Side-chain choices for a minibinder against RsfS

The surface this binder covers is a largely hydrophobic sheet face, with a neighboring helix, a loop and a lysine-rich N-terminal segment. It belongs to the ribosomal silencing factor RsfS from Rhodospirillales. All structures and binding changes here are computed, and none is confirmed by measurement.

Target sequence: MEAERKKPKSRAKKKPAPASDAARALLDLVVKTLDDNKAEEILSIDLAGKSSIADYMVIANGRSGRQVTALADYVVKAVDEAKLGPCRTEGKSAGDWVLIDAGDVIVHLFRPEVRDFYKLEKMWQADFRPGEE

Starting binder, 92 residues: SNDYSPEIDENVLKLFRNGVEVVKLERKNGELFVRYSDGKVLILDIKEWEGYEDEFFKDVMDAVEKFLKEKGISFKAFTEFIFAFLMFILNN

A model of the two together, with the target as the first chain:
């Protein structure tokens, strides 16, 4: 019963502000660090006009939980050494999915099978909630 | 901290908190339905949003974020939802 229809605003569409030079430098450093350390399927997404949580989101795979954790360590170290931090990390001990909050850039690191759960494909049947397999 | 998880298929994205559905996004008949666990529904006619794709994404994200803040969403859970929604709209 409580339904609302949302329509595009009548005002002229505004272009999103471009990311700062610092945000682009951080993005380039993160992507280079991941690539140099053999991360796979690196995808960067410009969040301008989509979300204010960050300027960019970077997604990449490590082939194992150990590699995912190692990639996270490399990214945090590189960002800190470049004075573009600070970073916060979550999920590093499990190695299934590591989040790095570097402020202007959010990094998600996955094992490939975890990333596959988020595709809208006919093979997605898994429950993403924690629990027994 | 609260455990949120997405569940995705071709036309539906569900977000669970501790096994309970709190938000469901559904594409049906050219419309996006955002259904909240409190019974409220937000409806966007996809054709009306042609040329406003970034605003479409942002407005859906803002609406869901507002509801989830009332539920105590974690930073990780919200960024997971953003990623899930990106996959939902990009892969269709």
């Amino acid at each position: 019963m409580e339904a609302e229809r949302k329509k595009p605003k009548s005002r002229a569409k505004k272009k999103p502000a471009p990311a700062s030079d610092a945000a682009r430098a951080l993005l380039d450093l993160v992507v280079k660090t991941l690539d140099d350390n053999k991360a796979e399927e690196i995808l960067s997404i410009d969040l301008a006009g989509k979300s204010s949580i960050a300027d960019y989101m970077v997604i990449a795979n490590g082939r194992s939980g150990r590699q995912v954790t190692a990639l996270a360590d490399y990214v945090v170290k590189a960002v800190d050494e470049a004075k573009l931090g600070p970073c916060r990390t979550e999920g590093k001990s499990a190695g299934d999915w590591v989040l790095i909050d570097a402020g202007d850039v959010i990094v998600h690191l996955f094992r490939p099978e975890v990333r596959d759960f988020y595709k809208l494909e006919k093979m997605w049947q898994a429950d993403f909630r924690p629990g027994e397999e | 901290s609260n455990d949120y998880s997405p569940e995705i298929d071709e036309n539906v994205l569900k977000l669970f908190r501790n096994g309970v559905e709190v938000v469901k996004l559904e594409r049906k008949n050219g419309e996006l339905f955002v259904r909240y666990s409190d019974g409220k529904v937000l409806i966007l006619d996809i054709k009306e949003w042609e040329g406003y794709e970034d605003e479409f994404f942002k407005d859906v994200m803002d609406a869901v974020e507002k509801f989830l803040k009332e539920k105590g969403i974690s930073f990780k859970a919200f960024t997971e939802f953003i990623f899930a929604f990106l996959m939902f709209i990009l892969n269709n």

The binder's fifth strand pairs with the target's N-terminal segment, its first helix meets the loop around target Lys50, and its second helix lies on the sheet. Each candidate is made from the incumbent, the best design so far, and compared with it.

The first candidate carries Glu55→Trp in the first helix, where the glutamate grazes target Lys13. Should it be adopted, the target is predicted to be held more weakly, so Glu55 stays. The variant has no reliable pose from which to read a cause.

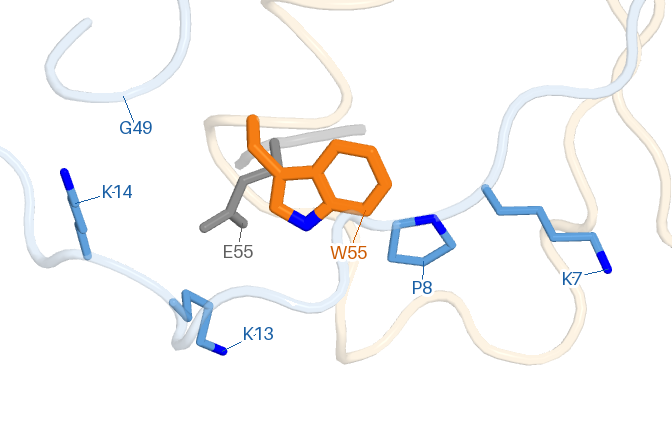
Glu55→Trp laid onto the earlier pose, with the old side chain gray, the new one orange and target residues, including Pro8 and Lys13, blue. Here and below, any dashes link polar atoms that lie close in one sampled model; the description keeps to bonds found in a majority of the models.

Leu44→Pro replaces a fifth-strand residue in light contact with target Lys6. This variant is predicted to bind less avidly than the incumbent and is dropped. Its placement is uncertain, but proline lacks an amide hydrogen and may distort the strand that pairs with the target.

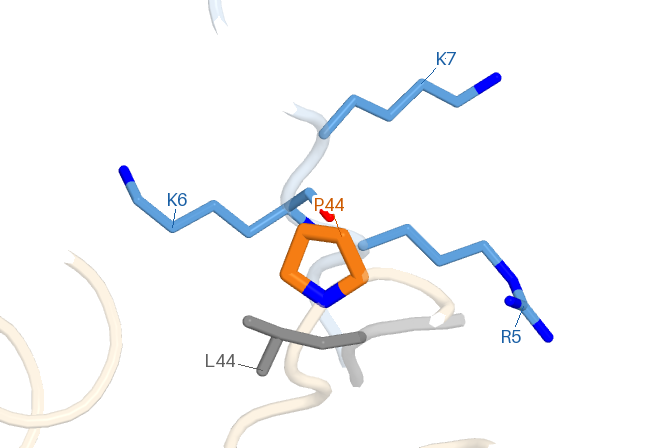
Leu44→Pro on the earlier pose, beside target Arg5, Lys6 and Lys7.

Met87→Gln alters a second-helix position with no lasting target contact. The mutation is computed to favor binding and is carried forward. Glutamine makes no steady contact either, but the pose shifts. Binder Lys58 gains a backbone hydrogen bond with target Lys50, and binder Lys76 reaches target Ile53 and Asp101, while binder Trp49 and Phe75 give up some contacts. The benefit appears indirect.

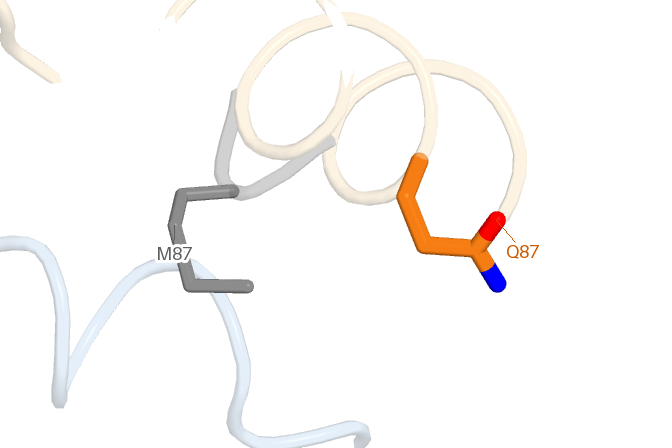
Met87→Gln, with the old binder laid onto the new pose and no target residue near enough to draw.

Val41→Leu lengthens a fifth-strand residue that touches target Met1 and Ala3 and shares backbone hydrogen bonds with Glu2 and Glu4. In the model it seems inconsequential for binding, and valine remains. Leucine keeps the Ala3 contact and the hydrogen bonds, suggesting that backbone pairing matters more than the choice between these side chains.

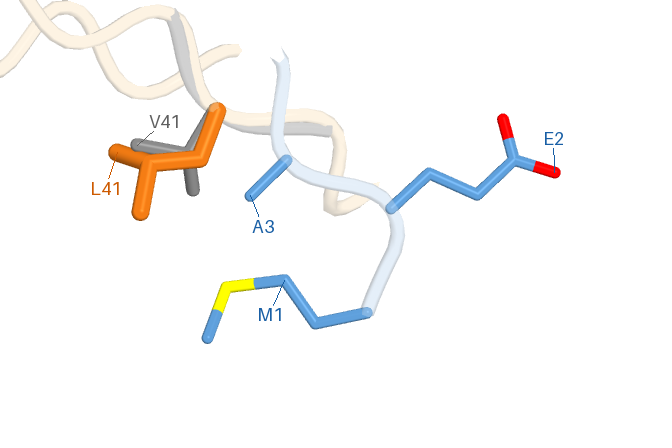
Val41→Leu beside target Met1, Glu2 and Ala3.

Glu10→Asn removes a charge from a binder loop position that makes no persistent target contact. By the calculation, it appears to compromise binding, and it is set aside. No dependable pose emerges, and the contacts do not explain the loss.

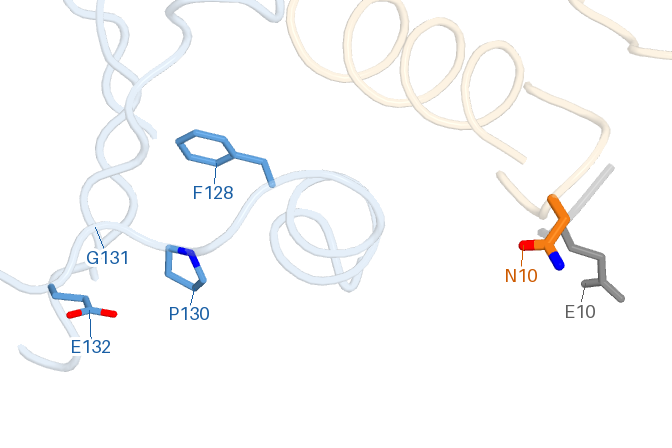
Glu10→Asn with target Phe128, Pro130, Gly131 and Glu132.

Phe81→Arg replaces a second-helix ring nestled against target Trp97, Phe110, Tyr118 and Leu120. The prediction: a far poorer binder than the incumbent, which stands. The variant cannot be placed with confidence, plausibly because a charge is costly to bury among these aromatic and aliphatic groups.

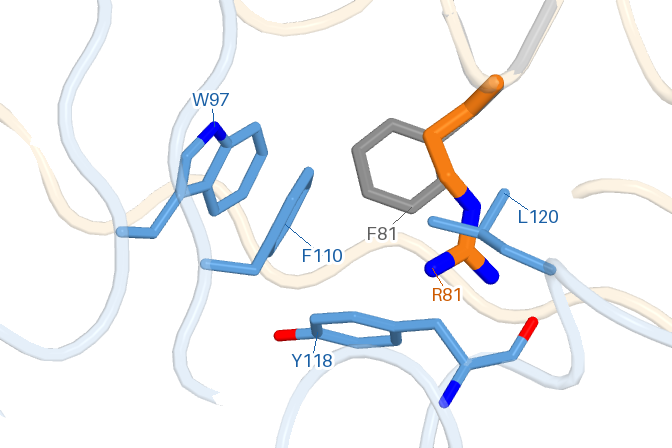
Phe81→Arg on the earlier pose, among target Trp97, Phe110, Tyr118 and Leu120.

Ala77→Lys and Ala84→Phe arrive together in the second helix. Ala77 brushes target Trp97, Leu99 and His108, while Ala84 rests on target Trp124. Should the pair be adopted, the target is expected to be held more tightly, so both join the incumbent. Lys77 lies against target Trp97 and hydrogen-bonds to its backbone, and Phe84 reaches target Leu43, Ile45, Ile59 and Leu120. The larger side chains may fill space that alanine leaves open, though neither can be credited alone.

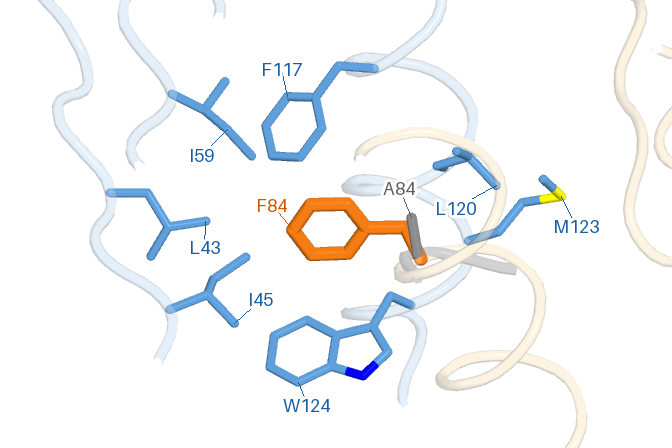
Ala84→Phe among target residues including Leu43, Ile45, Ile59, Leu120 and Trp124.

Lys76→Thr shortens a second-helix residue that lies along target Ile53 and Ile106 and forms a salt bridge with Asp101. The variant is expected to bind about as well as the incumbent, so lysine stays. Threonine has no steady contact, and the pose moves. Binder Asp54 loses its salt bridge to target Lys50 while binder Glu55 gains one to target Arg11, and such exchanges may cancel out.

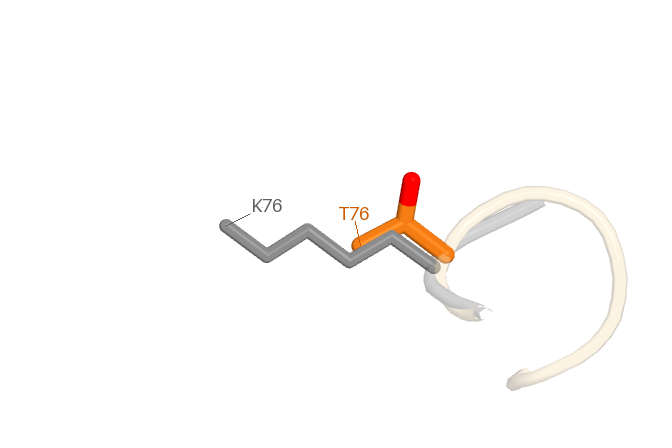
Lys76→Thr, with the old binder laid onto the new pose and no target residue within drawing range.

Thr79→Leu changes a second-helix residue that touches target Ile53 and hydrogen-bonds to His108. The mutation is predicted to favor binding and is kept. Leucine contacts target Ile53 and Met57, while the backbone of binder Lys76 now bonds to His108. A nonpolar side chain probably suits this patch, especially when the histidine finds another partner.

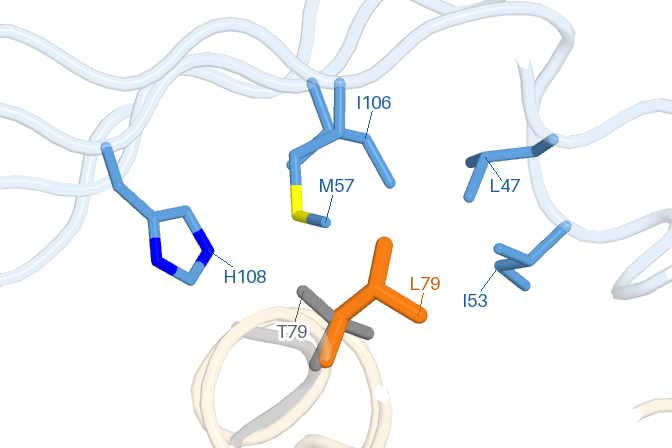
Thr79→Leu with target Leu47, Ile53, Met57, Ile106 and His108.

Phe83→Glu, a helical turn along, replaces a ring that meets target Ile45, Leu47, Lys50 and Met57. In the model it seems strongly unfavorable to binding, and it is rejected. Glutamate hydrogen-bonds to target Ser51, the pose shifts, and the salt bridge from binder Asp54 to target Lys50 disappears. The new polar contact apparently cannot repay the lost hydrophobic packing.

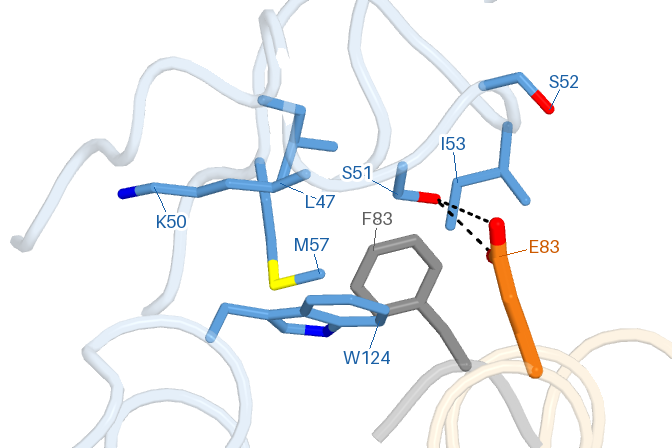
Phe83→Glu near target residues including Leu47, Lys50, Ser51 and Met57.

Trp49→Tyr swaps aromatics in a binder loop lying against target Lys6, Lys7 and Pro8. By the calculation, it appears neutral, and tryptophan is retained. Tyrosine touches the same residues, so either ring seems sufficient.

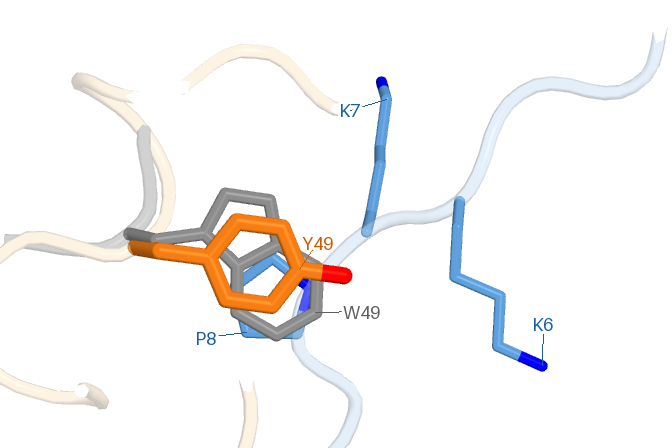
Trp49→Tyr against target Lys6, Lys7 and Pro8.

Phe57→Met replaces a first-helix ring that leans on target Lys50. The prediction: likely a poorer binder than the incumbent, so Phe57 stays. Methionine still meets Lys50, while binder Ile8 trades target Tyr118 and Met123 for Leu120. A flat ring may support the lysine's hydrocarbon chain better, though the contacts do not settle this.

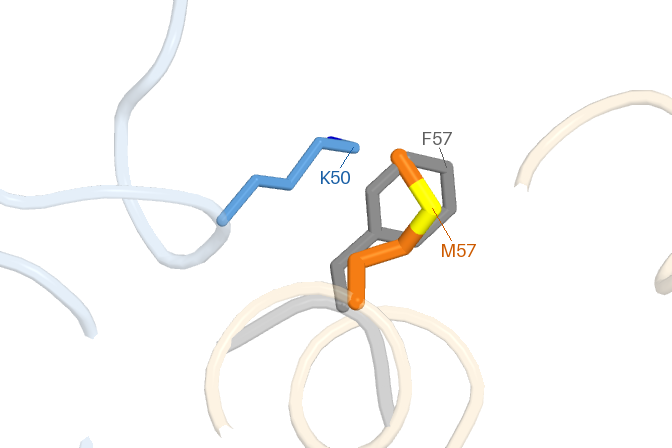
Phe57→Met beside target Lys50.

Glu80→Pro changes a second-helix residue surrounded by target Met57, Ile59, His108, Phe110 and Leu120. Should it be adopted, the target is predicted to be held more tightly, and this candidate becomes the incumbent. Proline touches only Met57 and His108, and binder Lys77 loses its hydrogen bond to target Trp97. Removing a charge from mostly nonpolar surroundings may outweigh both the lost contacts and proline's usual cost in a helix.

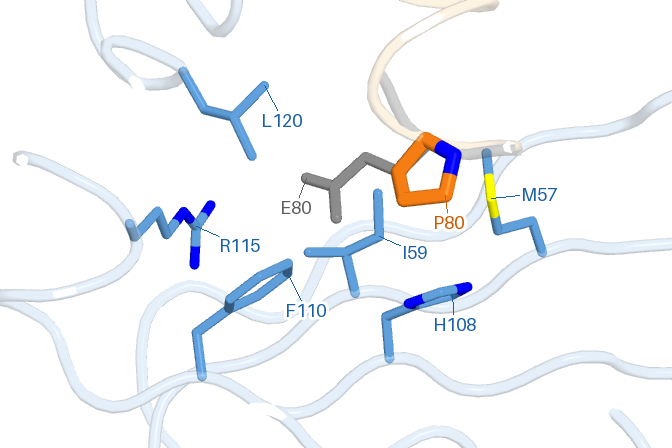
Glu80→Pro among target residues including Met57, Ile59, His108 and Phe110.

Pro80→Tyr puts a large ring where that proline meets target Met57 and His108. The variant is predicted to bind less avidly than the incumbent, so proline remains. Tyrosine reaches target Ile59, His108, Phe110 and Leu120, much as glutamate does. Since both longer residues rank below proline, compactness or backbone shape may matter here, beyond charge alone.

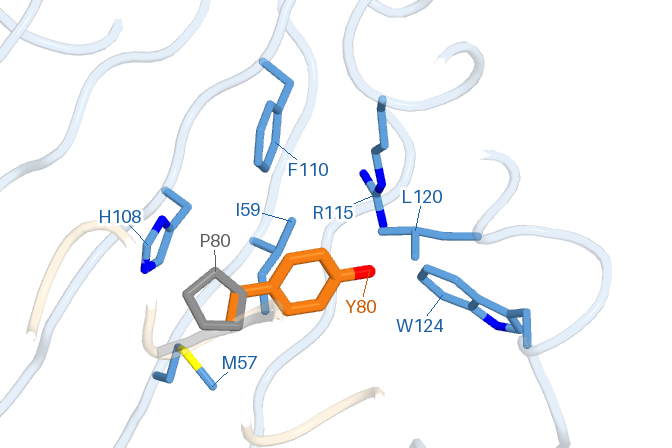
Pro80→Tyr among target residues including Ile59, His108, Phe110 and Leu120.

Ser5→Leu enlarges a first-strand residue that skims target Tyr118. The mutation is computed to disfavor binding and is not kept. Leucine settles against target Trp97 and Tyr118, so the contacts offer no clear reason for the decline. Added contact does not guarantee a better prediction.

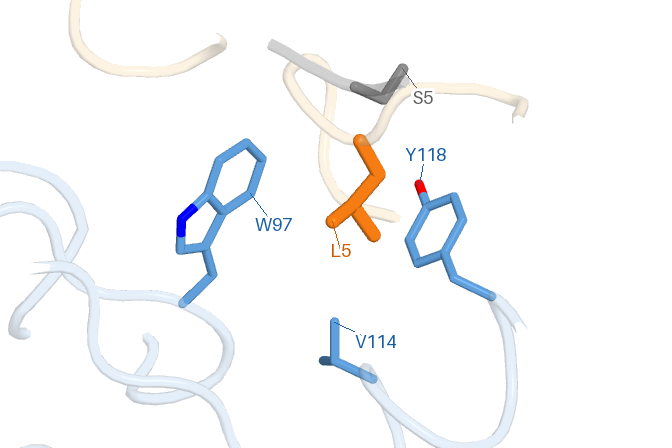
Ser5→Leu with target Trp97, Val114 and Tyr118.

Phe81→Glu places an acid where the incumbent's ring contacts target Trp97, Phe110 and Tyr118. In the model it seems unfavorable to binding, and phenylalanine stays. Glutamate leaves those partners and touches target Phe117 instead. Taken with the arginine variant, this suggests that the site prefers a nonpolar ring to a charge of either sign.

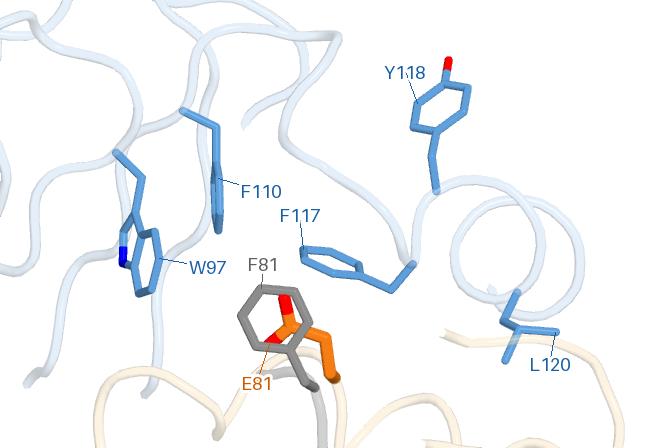
Phe81→Glu with target Trp97, Phe110, Phe117, Tyr118 and Leu120.

The best design of the series combines Ala77→Lys, Thr79→Leu, Glu80→Pro, Ala84→Phe and Met87→Gln. It is predicted to bind far better than the start, with a confidently modelled interface.

Final binder: SNDYSPEIDENVLKLFRNGVEVVKLERKNGELFVRYSDGKVLILDIKEWEGYEDEFFKDVMDAVEKFLKEKGISFKKFLPFIFFFLQFILNN

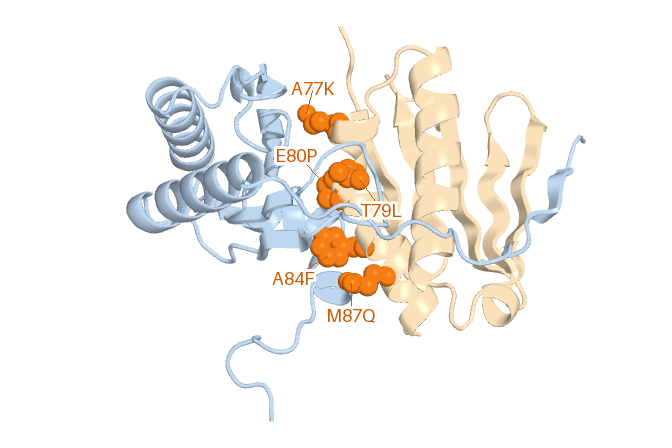
The whole final complex, with the target pale blue, the binder pale orange and side chains that differ from the start as orange spheres.

Against this target, the predictions favor a second helix with a hydrophobic face: leucine at binder position 79, compact proline at 80, and phenylalanines at 81 and 83, facing the target's Trp97 and Leu47 patches respectively. Lys77 and Phe84 are favored as a pair, and glutamine is preferred to methionine at 87, away from direct contact. Elsewhere they favor binder Phe57 against target Lys50, and an intact fifth strand pairing with the target's N-terminal segment through binder positions 41 and 43.

There is latitude for valine or leucine at 41, tryptophan or tyrosine at 49, and lysine or threonine at 76. The predictions argue most strongly against charge at 81 or 83. They also disfavor glutamate or tyrosine at 80, proline at 44, methionine at 57 and, for less evident reasons, leucine at 5, asparagine at 10 and tryptophan at 55.